Researcher: The target is a DUF3572 domain-containing protein from Pseudorhodoplanes sp., possibly just one domain of it. The site is mostly helical, with a few loop residues, and the binder is a nanobody.

Target sequence: MLLGDLIRKFDDGNAALEALMSLNDLALVTRVEAAARENELPVGEYAARATRRYIDQASDEDWLTLIGQMARVTDPAEYFLRQALAQALAGKFG

Starting nanobody: DVQLQESGGGLVQAGGSLRLSCAASGSIPGFLVTGWWRQAPGKEREFVARITIYGFIKLADSVKGRFTISIDSAENTLALQMNRLKPEDTAVYYCFAIDSGIYWGQGTQVTVSS

Predicted structure:
């Protein structure tokens, strides 16, 4: 199964929420929940939009960096999700 | 292992059209990004077009309005429709895909004669 097939499931806000919760990172979940409320979105929808924006708007340099880091981690899908959420929390979510 | 194979290259006169195709051992709609780069003799590889898993398309400025990128899910192919070709479009065209890594095809030659 391609990583893209796994990540495409995040178009569904429920699946995105489940993926976020599976990271077992209460601090991240708390930050994402606060940002979602500020943007008047359910947490799962916020996460789904963060992933979509990250994929659609990443530059070629962003992709090279991401791929290099994903090759060094145990769980590339988890790493990808964390990066997409981190970018959204930094205010790149428009 | 992802394998990519381009087809559709050839010789065409300026102003003409070509359609490139890229087939893959994996499901093309399932890659995070698919697209095309090209390399002319003596030059560095340059970006041409890409399409994301969500359908967002980016084209290089030099090909906007002339080239169209698309995915045919039924045939599992990525396509590049190239219209109003110029001699400057002469290059080896490479299909690429991004997922857990970057994957490249072997390239197909496009030659545009004046």
């Amino acid at each position: 199964m391609l990583l893209g097939d796994l990540i495409r499931k995040f178009d569904d806000g429920n699946a995105a929420l489940e993926a976020l919760m599976s990271l077992n990172d209460l601090a991240l979940v708390t930050r994402v929940e606060a940002a979602a409320r500020e943007n008047e979105l359910p947490v799962g929808e916020y996460a789904a939009r963060a992933t979509r924006r990250y994929i659609d708007q990443a530059s070629d340099e962003d992709w090279l960096t991401l791929i290099g880091q994903m090759a060094r981690v145990t769980d590339p899908a988890e790493y990808f999700l964390r990066q997409a959420l981190a970018q959204a929390l930094a205010g790149k979510f428009g | 292992d992802v394998q990519l194979q381009e087809s559709g290259g050839g010789l065409v006169q300026a102003g003409g059209s070509l359609r490139l195709s890229c087939a893959a051992s994996g499901s093309i709609p399932g890659f995070l990004v698919t697209g095309w780069w090209r390399q002319a003799p003596g030059k560095e590889r340059e970006f041409v077009a890409r399409i994301t898993i969500y359908g967002f398309i980016k084209l290089a400025d030099s090909v906007k309005g002339r080239f169209t990128i698309s995915i045919d899910s039924a045939e599992n192919t990525l396509a590049l429709q190239m219209n109003r070709l110029k001699p400057e479009d002469t290059a080896v065209y490479y299909c690429f895909a991004i997922d857990s890594g970057i994957y490249w095809g072997q390239g197909t030659q496009v030659t545009v004669s004046s």

How do they meet?

Modeller: All structures here are computed, and each mutation's effect is inferred from a predicted interface rather than measured. Numbering runs sequentially along each chain, with no antibody scheme. The nanobody's CDR1 covers the target's N-terminal stretch and Trp63. CDR2 lies against target Arg8, Ile55, Asp56 and Asp60, while CDR3 reaches Leu2 to Gly4, Trp63 and Ile67.

Researcher: What does S27M/T52I do?

Modeller: It is predicted to impair binding greatly. In CDR1, Ser27 only grazes target Leu2, whereas Thr52 in CDR2 rests on target Ile55 and hydrogen-bonds to Asp56. Isoleucine lacks the hydroxyl for that bond, a plausible cost, but the variant has no reliable pose and the mutations cannot be separated. The starting design remains the baseline.

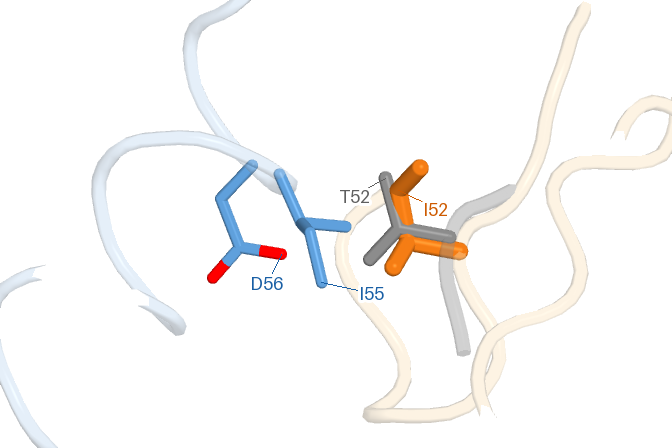
T52I, with the variant laid onto the earlier design's pose, showing the old side chain in gray, the new in orange and target Ile55 and Asp56 in blue. Each close-up shows one of several predicted models, with close polar atoms joined by dashes; the text goes by what most predictions agree on, which may be fewer bonds.

Researcher: And Y54F, in CDR2?

Modeller: It is predicted to bind better and becomes the baseline. Tyr54 lies against target Asp11, Arg52, Ile55 and Asp56. Phenylalanine trades Asp56 for Thr51, and the binder's neighbouring Ile53 gains a backbone hydrogen bond to target Arg8. The tyrosine hydroxyl has no evident bonding partner, so removing it may let the ring settle more comfortably.

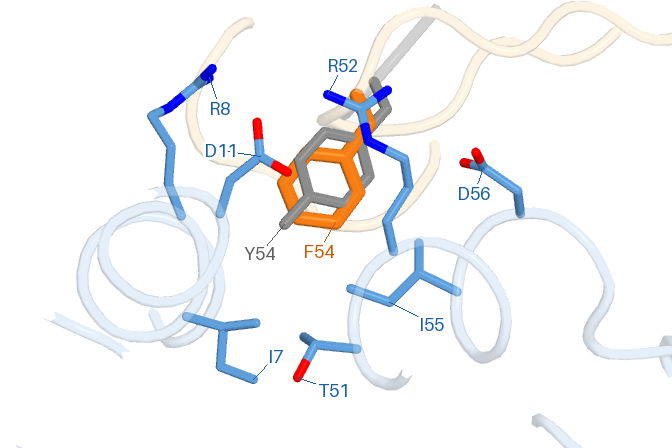
Y54F among target residues including Asp11, Thr51, Arg52, Ile55 and Asp56.

Researcher: What about S100A, in CDR3?

Modeller: That variant is a poorer predicted binder, so serine stays. Ser100 only brushes target Ile67, and the alanine variant cannot be placed with confidence. The contacts do not explain the loss.

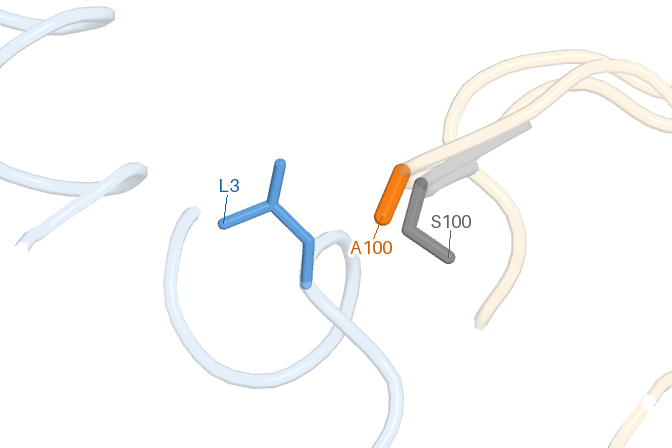
S100A with target Leu3.

Researcher: How does F54Y/F56G fare?

Modeller: It is predicted to bind far worse and is dropped. In CDR2, Phe54 meets target Asp11, Thr51, Arg52 and Ile55, and Phe56 leans on Asp56. The variant yields no trustworthy pose. It restores the less favored tyrosine, while glycine removes a side chain and may loosen the loop, though its share of the damage is unknown.

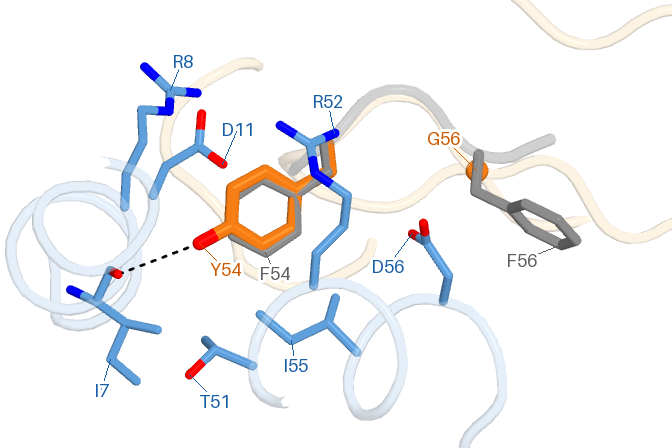
F54Y/F56G with target residues including Asp11, Thr51, Arg52, Ile55 and Asp56.

Researcher: What happens with L32M, in CDR1?

Modeller: It is predicted to be tolerated, without a gain, so the baseline keeps leucine. Leu32 touches target Leu3, Gly4, Ile7 and Trp63, and methionine retains Ile7 and Trp63. A flexible hydrophobic chain apparently serves about as well on this nonpolar patch.

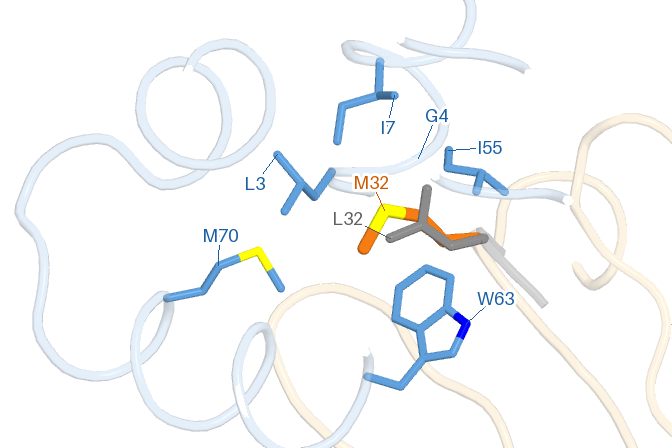
L32M with target Leu3, Gly4, Ile7, Ile55, Trp63 and Met70.

Researcher: And D99E, in CDR3?

Modeller: It is predicted to weaken binding and is not kept. Asp99 sits against target Leu2 and Leu3 and hydrogen-bonds to the backbone of Leu3 and Gly4. Glutamate has the same charge but an extra methylene, which may carry the carboxylate past those backbone groups. That remains an inference, since the variant's placement is uncertain.

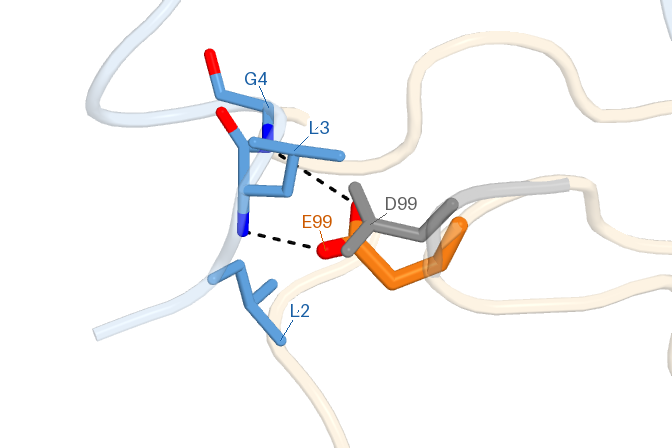
D99E beside target Leu2, Leu3 and Gly4.

Researcher: What does I53M do in CDR2?

Modeller: It is predicted to improve binding and joins Y54F in the baseline. Methionine keeps isoleucine's contacts with target Gly4, Arg8 and Ile55, including the backbone hydrogen bond to Arg8, and adds Ile7. Its longer, unbranched chain may fit further along this surface.

Nearby packing shifts too. Binder Leu32 leaves target Gly4 and Ile7 and reaches Phe80, binder Phe54 exchanges target Asp11 for Ile7, and binder Ser100 meets target Pro76.

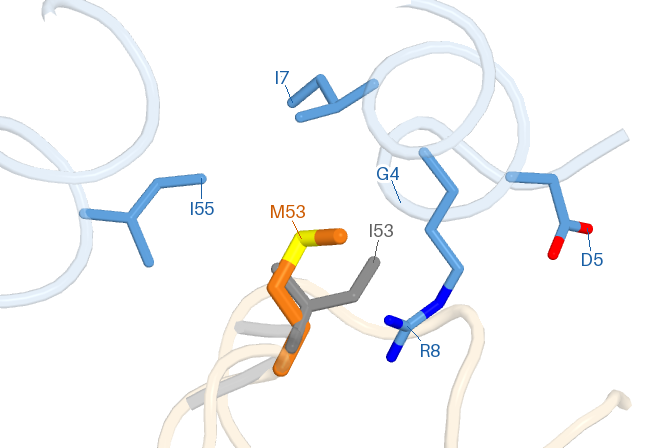
I53M with target Gly4, Asp5, Ile7, Arg8 and Ile55.

Researcher: And K58R, in the same loop?

Modeller: The variant is predicted to bind worse, so lysine stays. Neither residue holds a steady contact with the target. Binder Phe54 loses target Ile7, but nothing at position 58 directly accounts for the result.

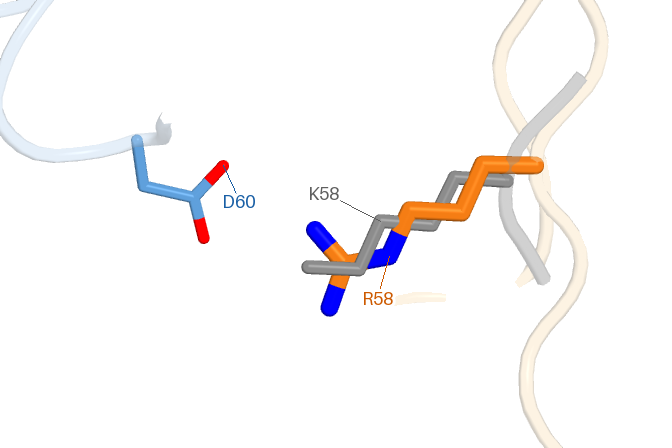
K58R with target Asp60.

Researcher: What about G30A/T52S?

Modeller: The pair is predicted to be very damaging and is discarded. In CDR1, Ala30 preserves glycine's backbone-to-backbone hydrogen bond with target Gly4 and adds contact with Leu2. In CDR2, Ser52 still bonds to target Asp56 but, lacking threonine's methyl, loses Ile55. Binder Phe54 and Ser100 also part from target Ile7 and Pro76, respectively. Lost packing could be the cause, but neither mutation can be singled out.

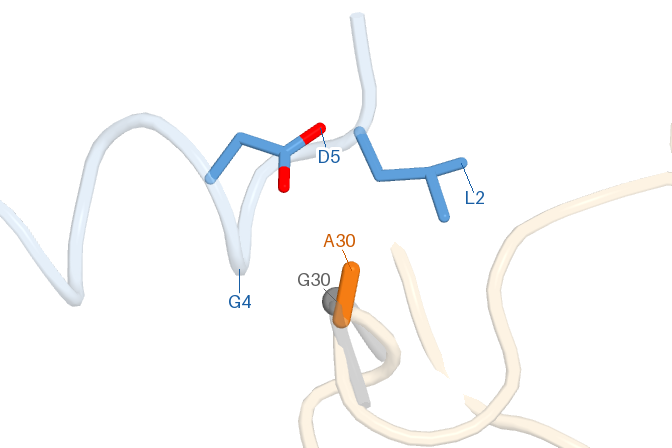
G30A beside target Leu2, Gly4 and Asp5.

Researcher: How does F56K compare?

Modeller: Predicted binding is essentially unchanged, and the baseline keeps phenylalanine. Lysine lies against target Asp56, as the ring does. This CDR2 position seems not to require an aromatic residue, and a positive charge beside the aspartate brings no evident advantage.

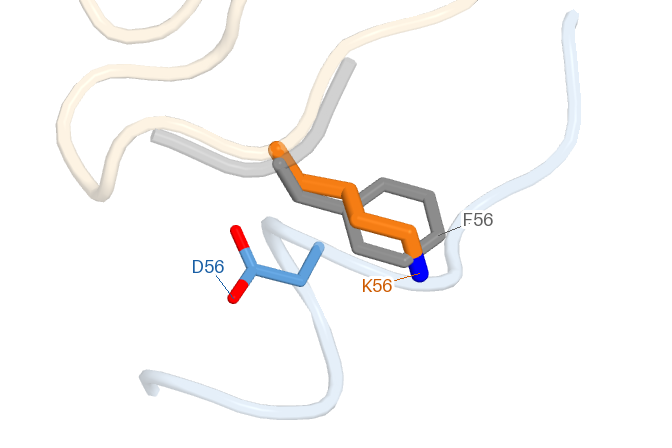
F56K beside target Asp56.

Researcher: And G30N/G101R?

Modeller: Together they are predicted to strengthen binding, and both enter the baseline. In CDR1, Gly30's backbone bond with target Gly4 gives way to hydrogen bonds from Asn30 to target Asp5 and Arg8. An amide can both donate and accept, which suits those oppositely charged neighbours. In CDR3, Arg101 only skims target Ile67, as glycine does, while Asp99 regains its bond to the target's Gly4 backbone. Asn30 changes the contacts more visibly, but the credit belongs to the pair.

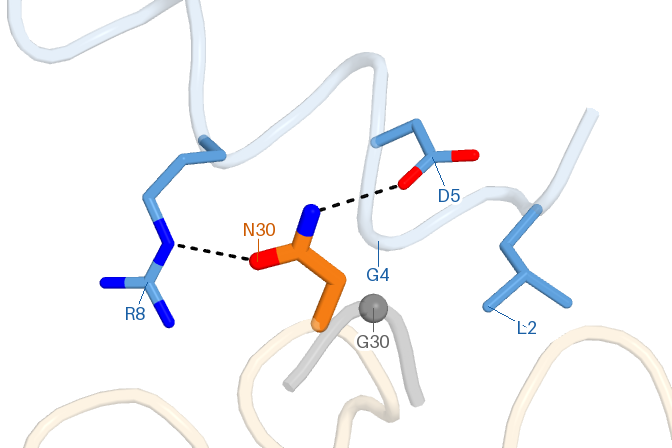
G30N with target Leu2, Gly4, Asp5 and Arg8.

Researcher: What follows from N30Q/F56Y?

Modeller: It is a much poorer predicted binder, and the baseline stands. Gln30 lies against target Asp5 and Arg8 and still hydrogen-bonds to Arg8, but loses asparagine's bond to Asp5. Tyr56, like phenylalanine, rests on target Asp56. The longer amide may fit badly, though the added tyrosine hydroxyl could also contribute.

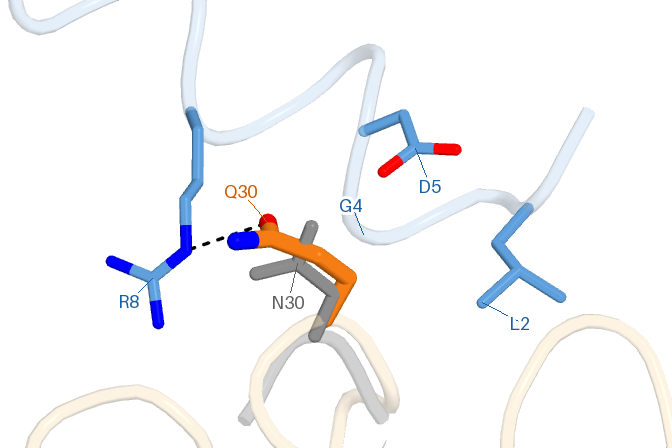
N30Q with target Leu2, Gly4, Asp5 and Arg8.

Researcher: What about V33Q, in CDR1?

Modeller: It is predicted to impair binding, so valine is retained. Val33 sits against target Trp63, which glutamine hardly reaches. A compact nonpolar side chain probably suits the indole ring better than a flexible polar one.

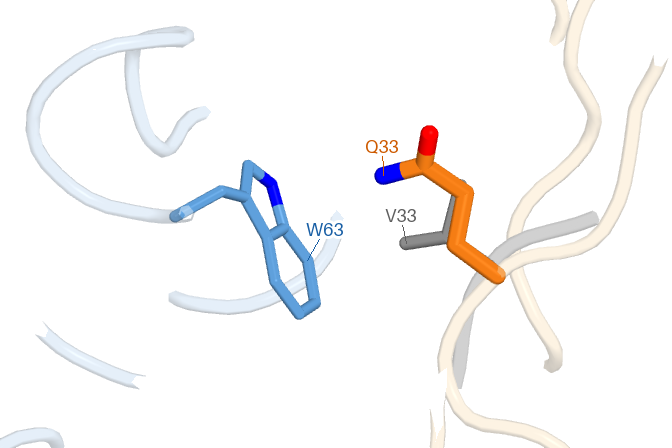
V33Q with target Trp63.

Researcher: How does K58R behave on the current baseline?

Modeller: Here it is predicted to bind about equally well, and it is not adopted. Lys58 makes marginal contact with target Asp60, and arginine makes no lasting contact. The mutation helps in neither background, and the contacts leave unclear why it costs something only in the earlier one.

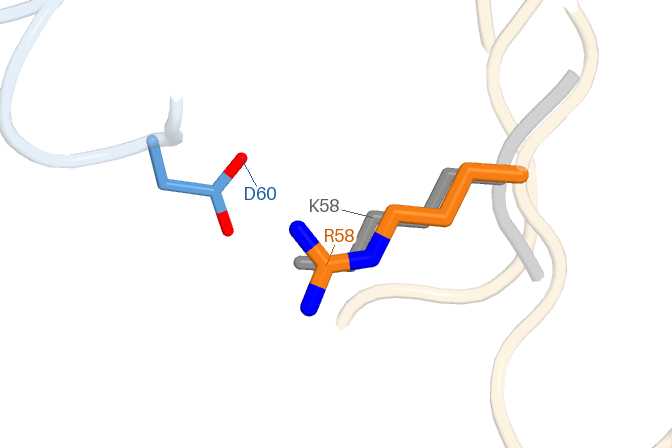
K58R with target Asp60.

Researcher: And F31L, in CDR1?

Modeller: It is predicted to weaken binding sharply and is left out. Phe31 rests on target Leu2, whereas leucine finds no steady partner, and binder Met53 also loses target Ile55. Hydrophobicity alone seems insufficient: the ring's size may be needed to reach Leu2 and keep the neighbouring loop seated.

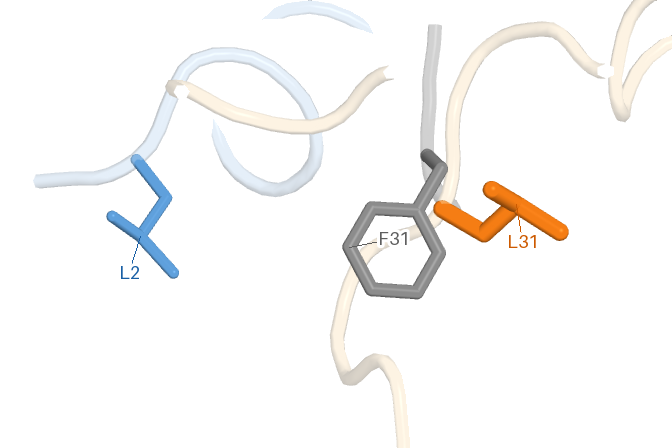
F31L with target Leu2.

Researcher: What does L32I do?

Modeller: The variant is predicted to bind much worse, so Leu32 stays. In this baseline, leucine contacts target Leu3, Trp63 and Phe80. Isoleucine keeps Leu3 and Trp63, loses Phe80 and picks up Ile7 and Ile55. Since methionine is tolerated in an earlier baseline, the trouble may be isoleucine's branch next to the backbone, which both leucine and methionine lack.

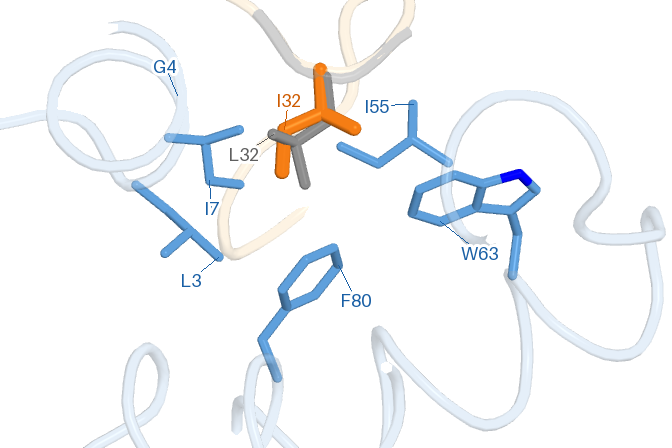
L32I among target Leu3, Gly4, Ile7, Ile55, Trp63 and Phe80.

Researcher: And P29L, also in CDR1?

Modeller: It is predicted to be highly damaging and is rejected. Leucine preserves proline's backbone hydrogen bond to target Arg8, and binder Asn30 even gains packing against target Asp5, so the contacts offer no explanation. Proline's rigidity may help shape the loop.

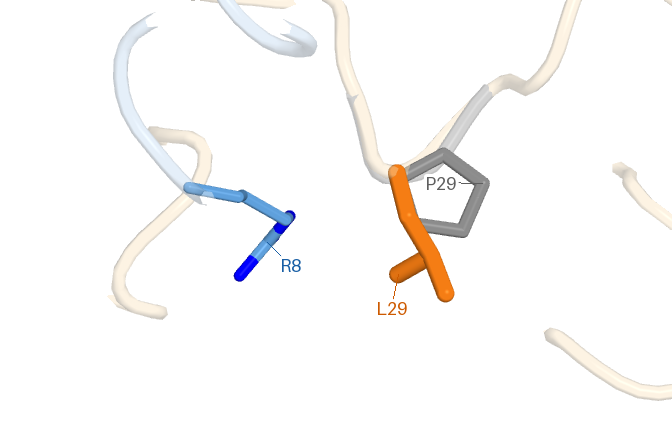
P29L with target Arg8.

Researcher: Which design comes out best overall?

Modeller: The one carrying G30N/I53M/Y54F/G101R. It is a far better predicted binder than the starting nanobody, with a confidently modelled interface.

Final sequence: DVQLQESGGGLVQAGGSLRLSCAASGSIPNFLVTGWWRQAPGKEREFVARITMFGFIKLADSVKGRFTISIDSAENTLALQMNRLKPEDTAVYYCFAIDSRIYWGQGTQVTVSS

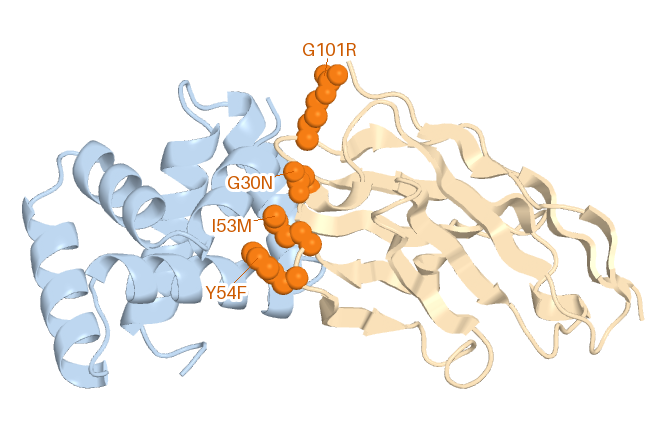
The whole final complex, with the target pale blue, the binder pale orange and the side chains that differ from the start as orange spheres.

Researcher: What does this target want from a binder?

Modeller: The predictions favor closely fitted hydrophobic side chains. In CDR1, that means Phe31 on target Leu2, leucine or perhaps methionine at 32 by target Trp63, and a compact Val33 against that same tryptophan. In CDR2, they favor a flexible Met53 and a hydroxyl-free Phe54 over target Ile7 and Ile55. In CDR3, Ile98 and Ile102 cover target Ile67, though no variant tests them.

Around that packing, they favor short polar residues: Asp99 at the backbone of target Leu3 and Gly4, Thr52 at target Asp56, and Asn30 at target Asp5 and Arg8. The evidence for Thr52, Asn30 and the accompanying Arg101 comes only from paired mutations, and binder Arg50's salt bridge to target Asp60 is untested.

Binder position 56 accepts lysine, and arginine at 58 offers nothing. The predictions argue against leucine at 29 or 31, isoleucine at 32, glutamine at 33, glutamate at 99 and alanine at 100. Several of those swaps look conservative, so on this surface length and branching appear to matter even when the chemistry is preserved.